Antibody edits against a Rhodobacterales Hpt domain-containing protein

Target sequence: MIDWNRIRELRDEIGAEDFAEVAEMFVSEVDSSIDALRGGPDMGTLAEDLHFLKGSALNLGFAELSNQCQQGETAARGGHPETVDVQSIVAVYDASRQEFLNSALVKGAA

Starting antibody, numbered sequentially along each chain: VH: EVQLVESGGGLVQPGGSLRLSCAASGFPIYYHAIHWVRQSPGKGLEWVARIYPSKGRIRYADSVKGRFTISADTSKNTAYLQMNSLRAEDTAIYYCSRFTYLLLGAFDYWGQGTLVTVSS VL: DIQMTQSPILLSASVGDRVTITCRASQDIIRWLAWYQQRTNGSPRLLIYSADKLQSGVPSRFSGSRSGTDFTLTISSLQPEDEADYYCQQHLGRLVTFGAGTKVEIK

Modelled complex:
Amino acid sequence: MIDWNRIRELRDEIGAEDFAEVAEMFVSEVDSSIDALRGGPDMGTLAEDLHFLKGSALNLGFAELSNQCQQGETAARGGHPETVDVQSIVAVYDASRQEFLNSALVKGAA
Amino acid sequence: EVQLVESGGGLVQPGGSLRLSCAASGFPIYYHAIHWVRQSPGKGLEWVARIYPSKGRIRYADSVKGRFTISADTSKNTAYLQMNSLRAEDTAIYYCSRFTYLLLGAFDYWGQGTLVTVSS
Amino acid sequence: DIQMTQSPILLSASVGDRVTITCRASQDIIRWLAWYQQRTNGSPRLLIYSADKLQSGVPSRFSGSRSGTDFTLTISSLQPEDEADYYCQQHLGRLVTFGAGTKVEIK
């Protein structure tokens, strides 16, 4: 699930001419964080990692990813980092990423 | 721990060349924008160039276009700035820095800088 | 292109003072502004991003604000370690632009 109103705000702020390039760079940076989780989360830093990813997702309009990261952060701060469903977080991102990059807002601007 | 370490600075005559390196650790540069920013003695910060290795996207400041070349070797996690036809006004401390759009366009990590002096 | 006009160029203040530095953008950059600190012989350090968000590890005496195209960095109670140069930076156009800098001295 993507907050398309947030993404249109970003496009208007950045400008249509530059949006596709900036969108690719946003996604590349989130890919970096997601690939680190894919490679094995650090249970000692997971709460902070999810907090950062939540903020990144919110800025990009990846609403479902942000929600999943919030739930994981709460569990990790509550002393239960091992209960965080990292695979579900990664899967939500992969789906959101595909939908975003294939959208008219990203592809049409190029 | 994210770190950026610049190297390759030195004294060079006008018209000469130098190659700067920016060795990154704690993150893979493939995913991130790496920028060069320079600071002349007693002056402010001036953006020089950037590279996004995953897409091969490169931009230069007008002041260096045609003379400087930015590149990256992701297998060494290192970015480079090849500086040709150096001029006295290129004298500066050269920083490499990681740029992030996740913070709405900010440089979140900086190296220690490497001094380039262009003098006869 | 977007110019960033930073003021003052030099600010001399005492420990405990409230310090205010201003950047004005030549056009609307919304919230795409960051502030950096550079101590003598040091590298720049990110303080504030997105105009008013505090970077992790930065003391809470630092804050940022925006009013239209005017941006302000505030140090609520100046400390000895805050003696430094301060820069604003924007990236909403195609290029990165820095302000000319503000030197903050402890008197």
């Amino acid at each position: 699930m993507i907050d398309w109103n947030r993404i249109r705000e970003l496009r208007d702020e950045i400008g249509a001419e530059d949006f596709a390039e900036v969108a690719e760079m946003f996604v590349s940076e989130v890919d970096s964080s997601i690939d680190a989780l894919r490679g094995g989360p650090d249970m000692g830093t997971l709460a902070e990692d999810l907090h950062f990813l939540k903020g990144s997702a919110l800025n990009l309009g990846f609403a479902e990813l942000s929600n999943q990261c919030q739930q994981g952060e709460t569990a990790a701060r509550g002393g239960h980092p091992e209960t965080v469903d990292v695979q579900s977080i990664v899967a939500v991102y992969d789906a959101s990423r595909q939908e975003f990059l294939n959208s008219a807002l990203v592809k049409g601007a190029a | 721990e994210v770190q950026l370490v610049e190297s390759g600075g030195g004294l060079v005559q006008p018209g000469g060349s130098l190659r700067l390196s920016c060795a990154a650790s704690g993150f893979p540069i493939y995913y991130h924008a790496i920028h060069w920013v320079r600071q002349s003695p007693g002056k402010g910060l001036e953006w020089v160039a950037r590279i996004y290795p995953s897409k091969g996207r490169i931009r230069y400041a007008d002041s260096v276009k045609g003379r400087f070349t930015i590149s990256a070797d992701t297998s060494k996690n290192t970015a480079y700035l090849q500086m040709n036809s150096l001029r006295a006004e290129d004298t500066a401390i050269y920083y490499c820095s990681r740029f992030t759009y996740l913070l709405l366009g900010a440089f979140d990590y900086w190296g220690q800088g490497t001094l380039v002096t262009v003098s006869s | 292109d977007i110019q960033m006009t930073q003021s003052p160029i030099l600010l001399s203040a005492s420990v405990g003072d409230r310090v205010t530095i201003t950047c004005r953008a030549s056009q609307d950059i919304i919230r795409w502004l960051a502030w950096y600190q550079q101590r003598t012989n040091g590298s720049p350090r990110l303080l504030i991003y997105s105009a008013d968000k505090l970077q992790s590890g930065v003391p809470s005496r630092f804050s940022g604000s925006r009013s239209g195209t005017d941006f302000t960095l505030t140090i609520s109670s100046l400390q000895p370690e805050d003696e430094a140069d301060y820069y604003c930076q924007q990236h909403l156009g195609r290029l990165v632009t820095f302000g000319a800098g503000t030197k903050v001295e402890i008197k």

All structures and outcomes here come from a prediction model rather than measurement, so real binding may differ.

1. How does the starting design, the first baseline, respond to heavy-chain R57E and Y101N with light-chain R31E? This candidate is far less likely to bind, by the model, and cannot be placed reliably. In the baseline, heavy-chain Arg57 forms a salt bridge with target Glu24, and heavy-chain Tyr101 rests against target Val22, Met25 and Phe26. Light-chain Arg31 has no steady partner. Losing the ring and adding negative charge near an acidic surface could both hurt.

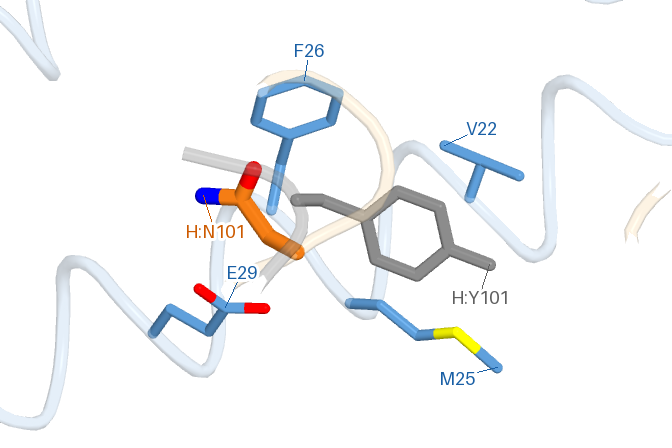
Heavy-chain Y101N is laid onto the baseline pose by target Val22, Met25, Phe26 and Glu29, with the old side chain gray, the new orange and target residues blue. Dashes in these pictures mark polar contacts in a single prediction; the discussion ignores those that don't recur across predictions.

2. What follows from heavy-chain R50A and Y101R? Predicted binding is much weaker, with no dependable pose. Alanine cannot keep the salt bridge from heavy-chain Arg50 to target Glu21, and arginine brings charge to the greasy patch that Tyr101 covers. Either could be responsible.

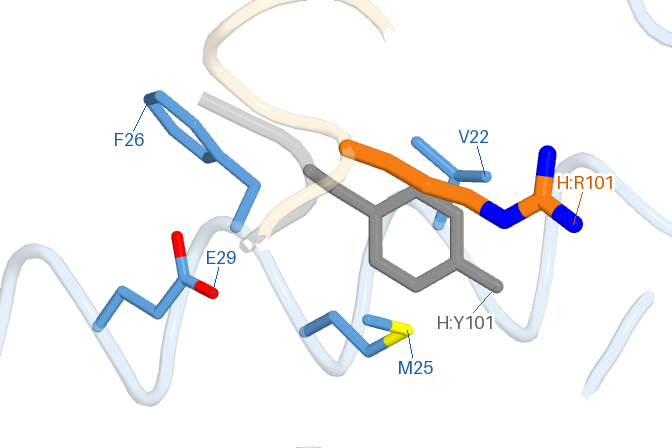
Heavy-chain Y101R is shown with target Val22, Met25, Phe26 and Glu29.

3. How do heavy-chain F99M and Y101N fare with light-chain L92W? The candidate underperforms badly in silico, and its placement is uncertain. Heavy-chain Phe99 only grazes target Glu29 in the baseline, as light-chain Leu92 does target Glu13 and Ile14. With the salt-bridging arginines retained, suspicion falls on the loss of Tyr101 from CDR-H3.

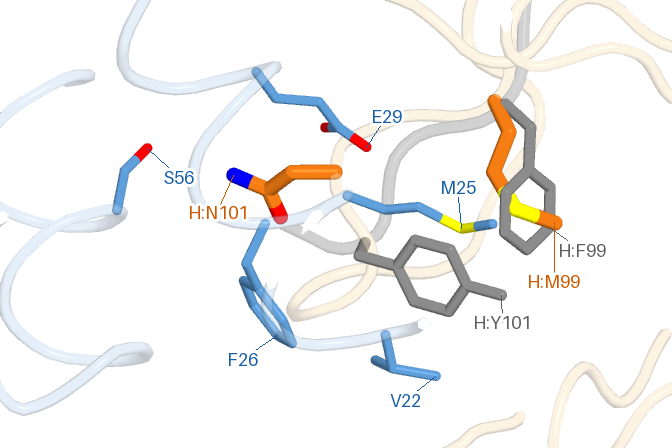
Heavy-chain Y101N and F99M are laid onto the baseline pose near target Val22, Met25, Phe26, Glu29 and Ser56.

4. What do heavy-chain Y31R and S54T do together? Predicted binding is about the same. In CDR-H1, Arg31 keeps the tyrosine's backbone hydrogen bond to target Ser28 and trades its hydrogen bond to target Asp35 for salt bridges with Asp31 and Asp35. In CDR-H2, Thr54 loses the serine's hydrogen bond to target Ser28. Gain and loss may cancel, and the baseline stays.

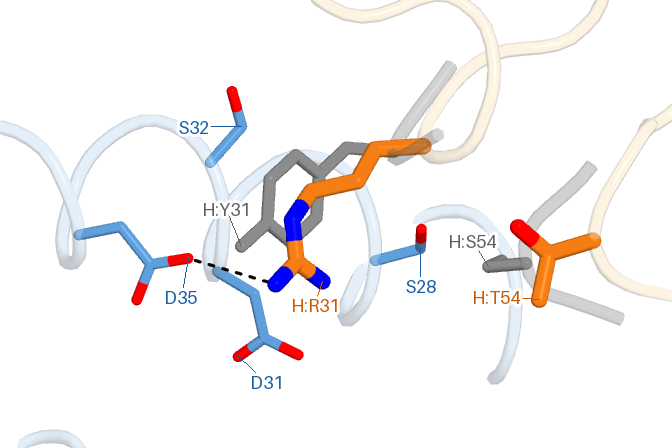
Heavy-chain Y31R and S54T are shown with target Ser28, Asp31, Ser32 and Asp35.

5. What is the effect of light-chain W32Y? The candidate performs on a par with the baseline in silico and is not kept. This CDR-L1 tryptophan hydrogen-bonds to target Glu13 and lies against target Ile14 and Phe26. Tyrosine keeps the bond but gives up those hydrophobic contacts, suggesting that a smaller ring with a donor suffices.

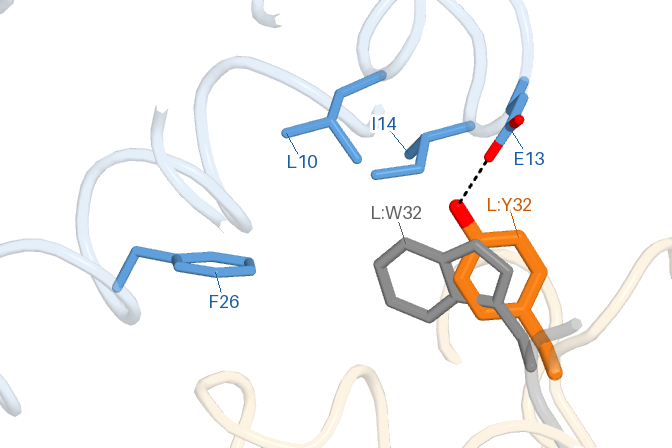
Light-chain W32Y is shown with target Leu10, Glu13, Ile14 and Phe26.

6. Where do heavy-chain P28Q, R50Y and Y101H lead? They give a far poorer predicted binder with no settled pose. Heavy-chain Pro28 merely brushes target Ser32, but replacing Arg50 removes the bridge to target Glu21. Histidine, smaller and more polar than Tyr101, may cover target Val22, Met25 and Phe26 poorly.

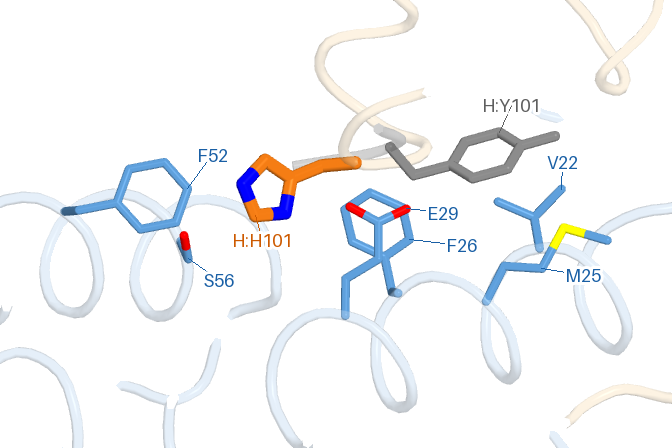
Heavy-chain Y101H is laid onto the baseline pose near target Val22, Met25, Phe26 and Glu29.

7. What does heavy-chain H32F do alone? The model finds it about as likely to bind as the baseline, which stands. Histidine hydrogen-bonds to target Ser32, whereas phenylalanine leans on target Glu29 and Ser32. Broader contact appears to offset the lost bond.

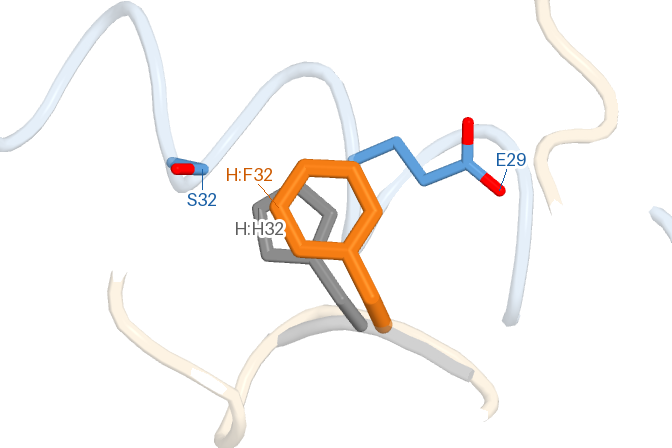
Heavy-chain H32F is shown with target Glu29 and Ser32.

8. How does heavy-chain S54H combine with light-chain R94I? Predicted binding holds level, and neither edit is kept. Heavy-chain His54 only skims target Ser28, to which serine hydrogen-bonds. In CDR-L3, Ile94 settles against target Asp18 and Glu21, where arginine has just a faint contact with Asp18. Neither original side chain seems essential here.

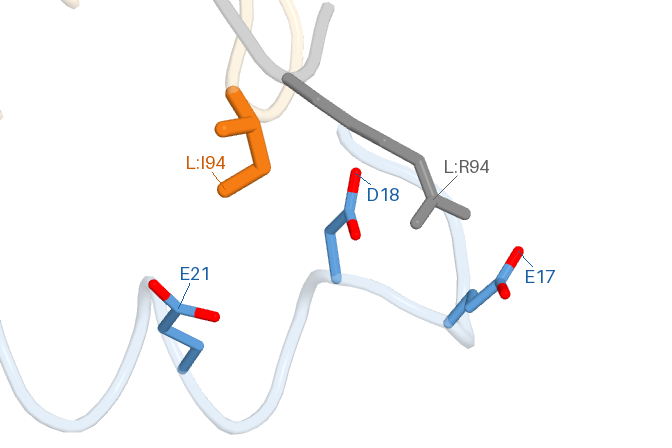
Light-chain R94I is shown with target Glu17, Asp18 and Glu21.

9. What happens with heavy-chain Y31E and light-chain R94N? The candidate is predicted to bind much more weakly. Heavy-chain Glu31 loses the tyrosine's hydrogen bonds to target Ser28 and Asp35 and sits near Asp35's like charge, though it bonds to the backbone of target Ser32. Light-chain Asn94 gains a hydrogen bond to target Glu21, while heavy-chain His32 and light-chain Trp32 lose theirs to the target. Repulsion is a plausible cause, since arginine at heavy-chain 31 is tolerated.

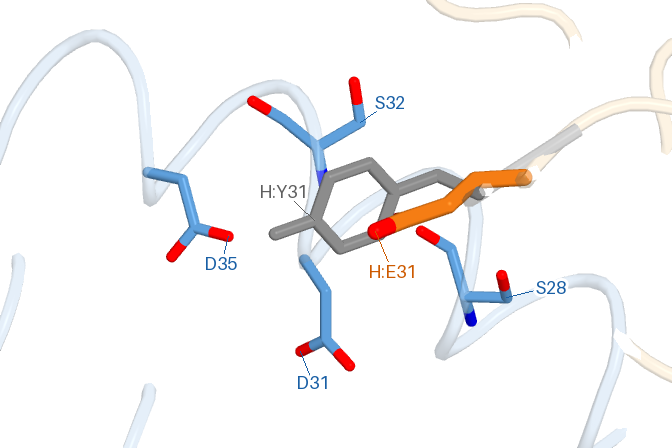
Heavy-chain Y31E is shown with target Ser28, Asp31, Ser32 and Asp35.

10. What comes of heavy-chain Y52L, T100V and L104F? The candidate outperforms the baseline in silico and replaces it. Leu52 keeps the tyrosine's contact with target Met25 and adds Ser28. Val100 gives up the threonine's hydrogen bond to target Glu29, and Phe104 meets target Asn59 where leucine only grazes Phe26. Heavy-chain Leu102 also gains a backbone hydrogen bond to target Glu29 and contact with Val30. CDR-H3 may sit more snugly, but no single edit can be credited.

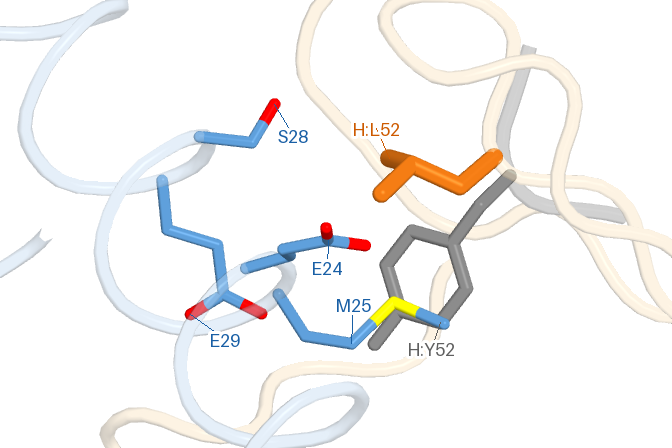
Heavy-chain Y52L is shown with target Glu24, Met25, Ser28 and Glu29.

11. How does this baseline take heavy-chain H32F with light-chain L92H? The result is a better predicted binder, and both edits carry forward. Heavy-chain Phe32 again exchanges a hydrogen bond to target Ser32 for contact with Glu29 and Ser32. Light-chain His92 has no steady partner, losing leucine's faint touch on target Glu13 and Ile14. Since H32F alone is neutral in the starting design, the gain may depend on L92H or the preceding edits.

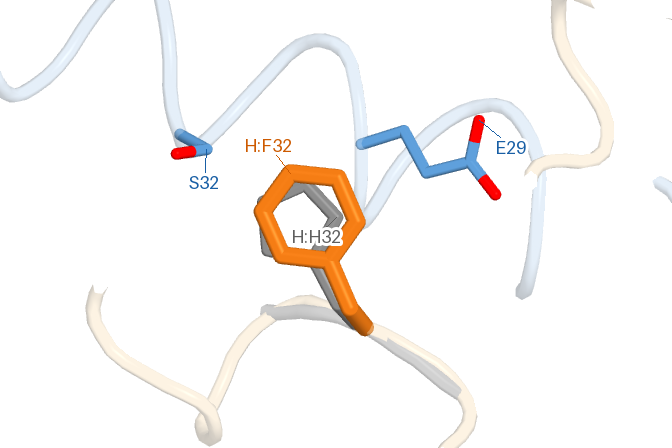
Heavy-chain H32F is shown beside target Glu29 and Ser32.

12. What about heavy-chain F32E and L102G with light-chain W32H? Predicted binding is far weaker, and the model finds no trustworthy pose. Glycine removes the heavy-chain Leu102 side chain nestled among target Phe26, Glu29, Val30, Phe52 and Ser56. Heavy-chain Glu32 could repel target Glu29, and light-chain histidine offers less surface than tryptophan to target Ile14 and Phe26. Any of these may contribute.

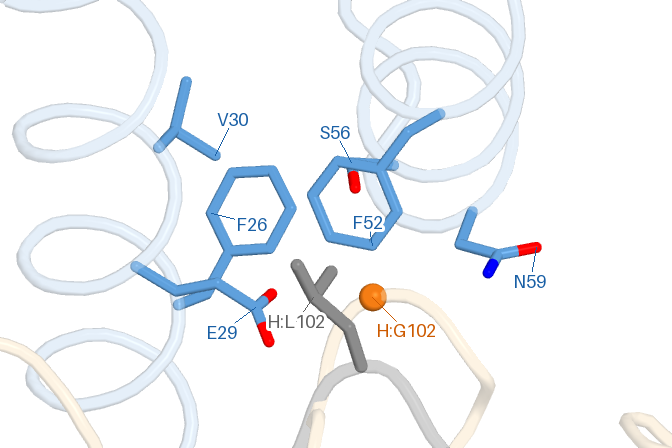
Heavy-chain L102G is shown with target Phe26, Glu29, Val30, Phe52, Ser56 and Asn59.

13. How do heavy-chain F32H and S54R compare with the baseline? They roughly match it in silico and are not adopted. His32 regains its hydrogen bond to target Ser32 and still touches Glu29. Arg54 swaps the serine's bond to target Ser28 for a salt bridge with target Asp31, but approaches the like charge of target Arg97. The edits may be individually neutral or may offset each other.

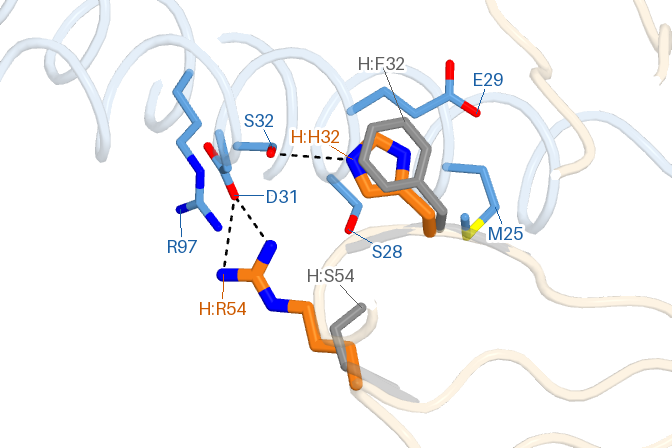
Heavy-chain F32H and S54R are shown with target Ser28, Glu29, Asp31, Ser32 and Arg97.

14. What results from heavy-chain Y30W with light-chain W32S? The candidate is less likely to bind, by the model. Either ring at heavy-chain 30 only brushes target Ser28. Light-chain Ser32, however, loses tryptophan's hydrogen bond to target Glu13 and its contacts with Ile14 and Phe26. That is the likelier cause, given that tyrosine keeps the bond and is tolerated.

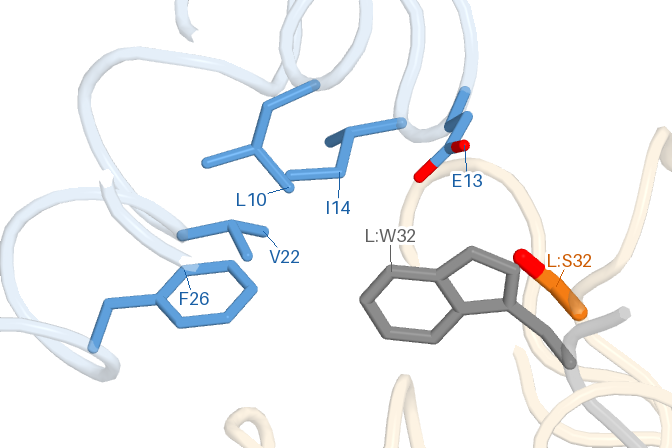
Light-chain W32S is shown with target Glu13, Ile14 and Phe26.

15. What does heavy-chain S54R do by itself? It is predicted to bind more tightly and becomes the baseline. Arg54 now keeps the hydrogen bond to target Ser28 while bridging to target Asp31, apparently outweighing the nearby target Arg97. Light-chain Arg94 also gains a salt bridge to target Glu17. Candidate 13 differs only in having histidine at heavy-chain 32, so phenylalanine is favored there in this setting.

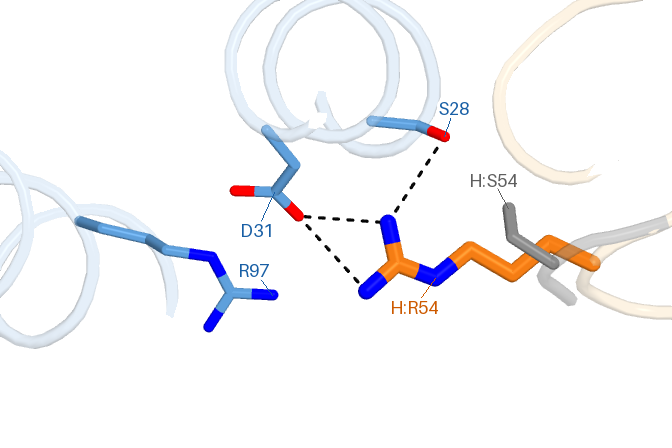
Heavy-chain S54R is shown with target Ser28, Asp31 and Arg97.

Candidate 15 is the best design overall and a far better predicted binder than the start. It carries heavy-chain H32F, Y52L, S54R, T100V and L104F, plus light-chain L92H.

Final sequence: VH: EVQLVESGGGLVQPGGSLRLSCAASGFPIYYFAIHWVRQSPGKGLEWVARILPRKGRIRYADSVKGRFTISADTSKNTAYLQMNSLRAEDTAIYYCSRFVYLLFGAFDYWGQGTLVTVSS VL: DIQMTQSPILLSASVGDRVTITCRASQDIIRWLAWYQQRTNGSPRLLIYSADKLQSGVPSRFSGSRSGTDFTLTISSLQPEDEADYYCQQHHGRLVTFGAGTKVEIK

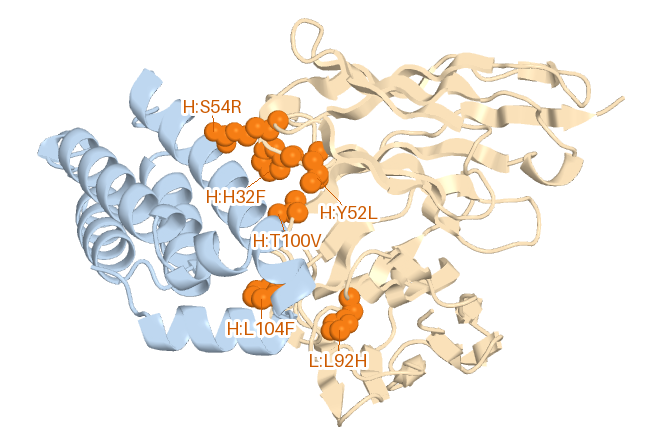
The final complex shows the target in pale blue, the antibody in pale orange and the side chains that differ from the start as orange spheres.

The predictions favor a hydrophobic center ringed by positive charge against this helical, acidic surface. Heavy-chain Tyr101 and Leu102 cover target Val22, Met25, Phe26 and Val30, and their backbones hydrogen-bond to target Glu29. Heavy-chain Leu52, Val100 and Phe104 are favored as a group. Around them, heavy-chain Arg50, Arg54 and Arg57 pair with target Glu21, Asp31 and Glu24, respectively, while light-chain Arg31 and Arg94 reach target Glu13, Glu17 and Asp18. Heavy-chain 31 accepts tyrosine or arginine, heavy-chain 32 does best with phenylalanine once Arg54 is present, and light-chain 32 suits tryptophan or tyrosine.

The predictions disfavor acidic side chains facing the target's carboxylates, removal of heavy-chain Arg50 or Arg57, replacement of heavy-chain Tyr101 by asparagine, arginine or histidine, and shrinking heavy-chain Leu102 or light-chain Trp32 to a tiny residue. Each of these cautions is inferred from candidates carrying several edits at once.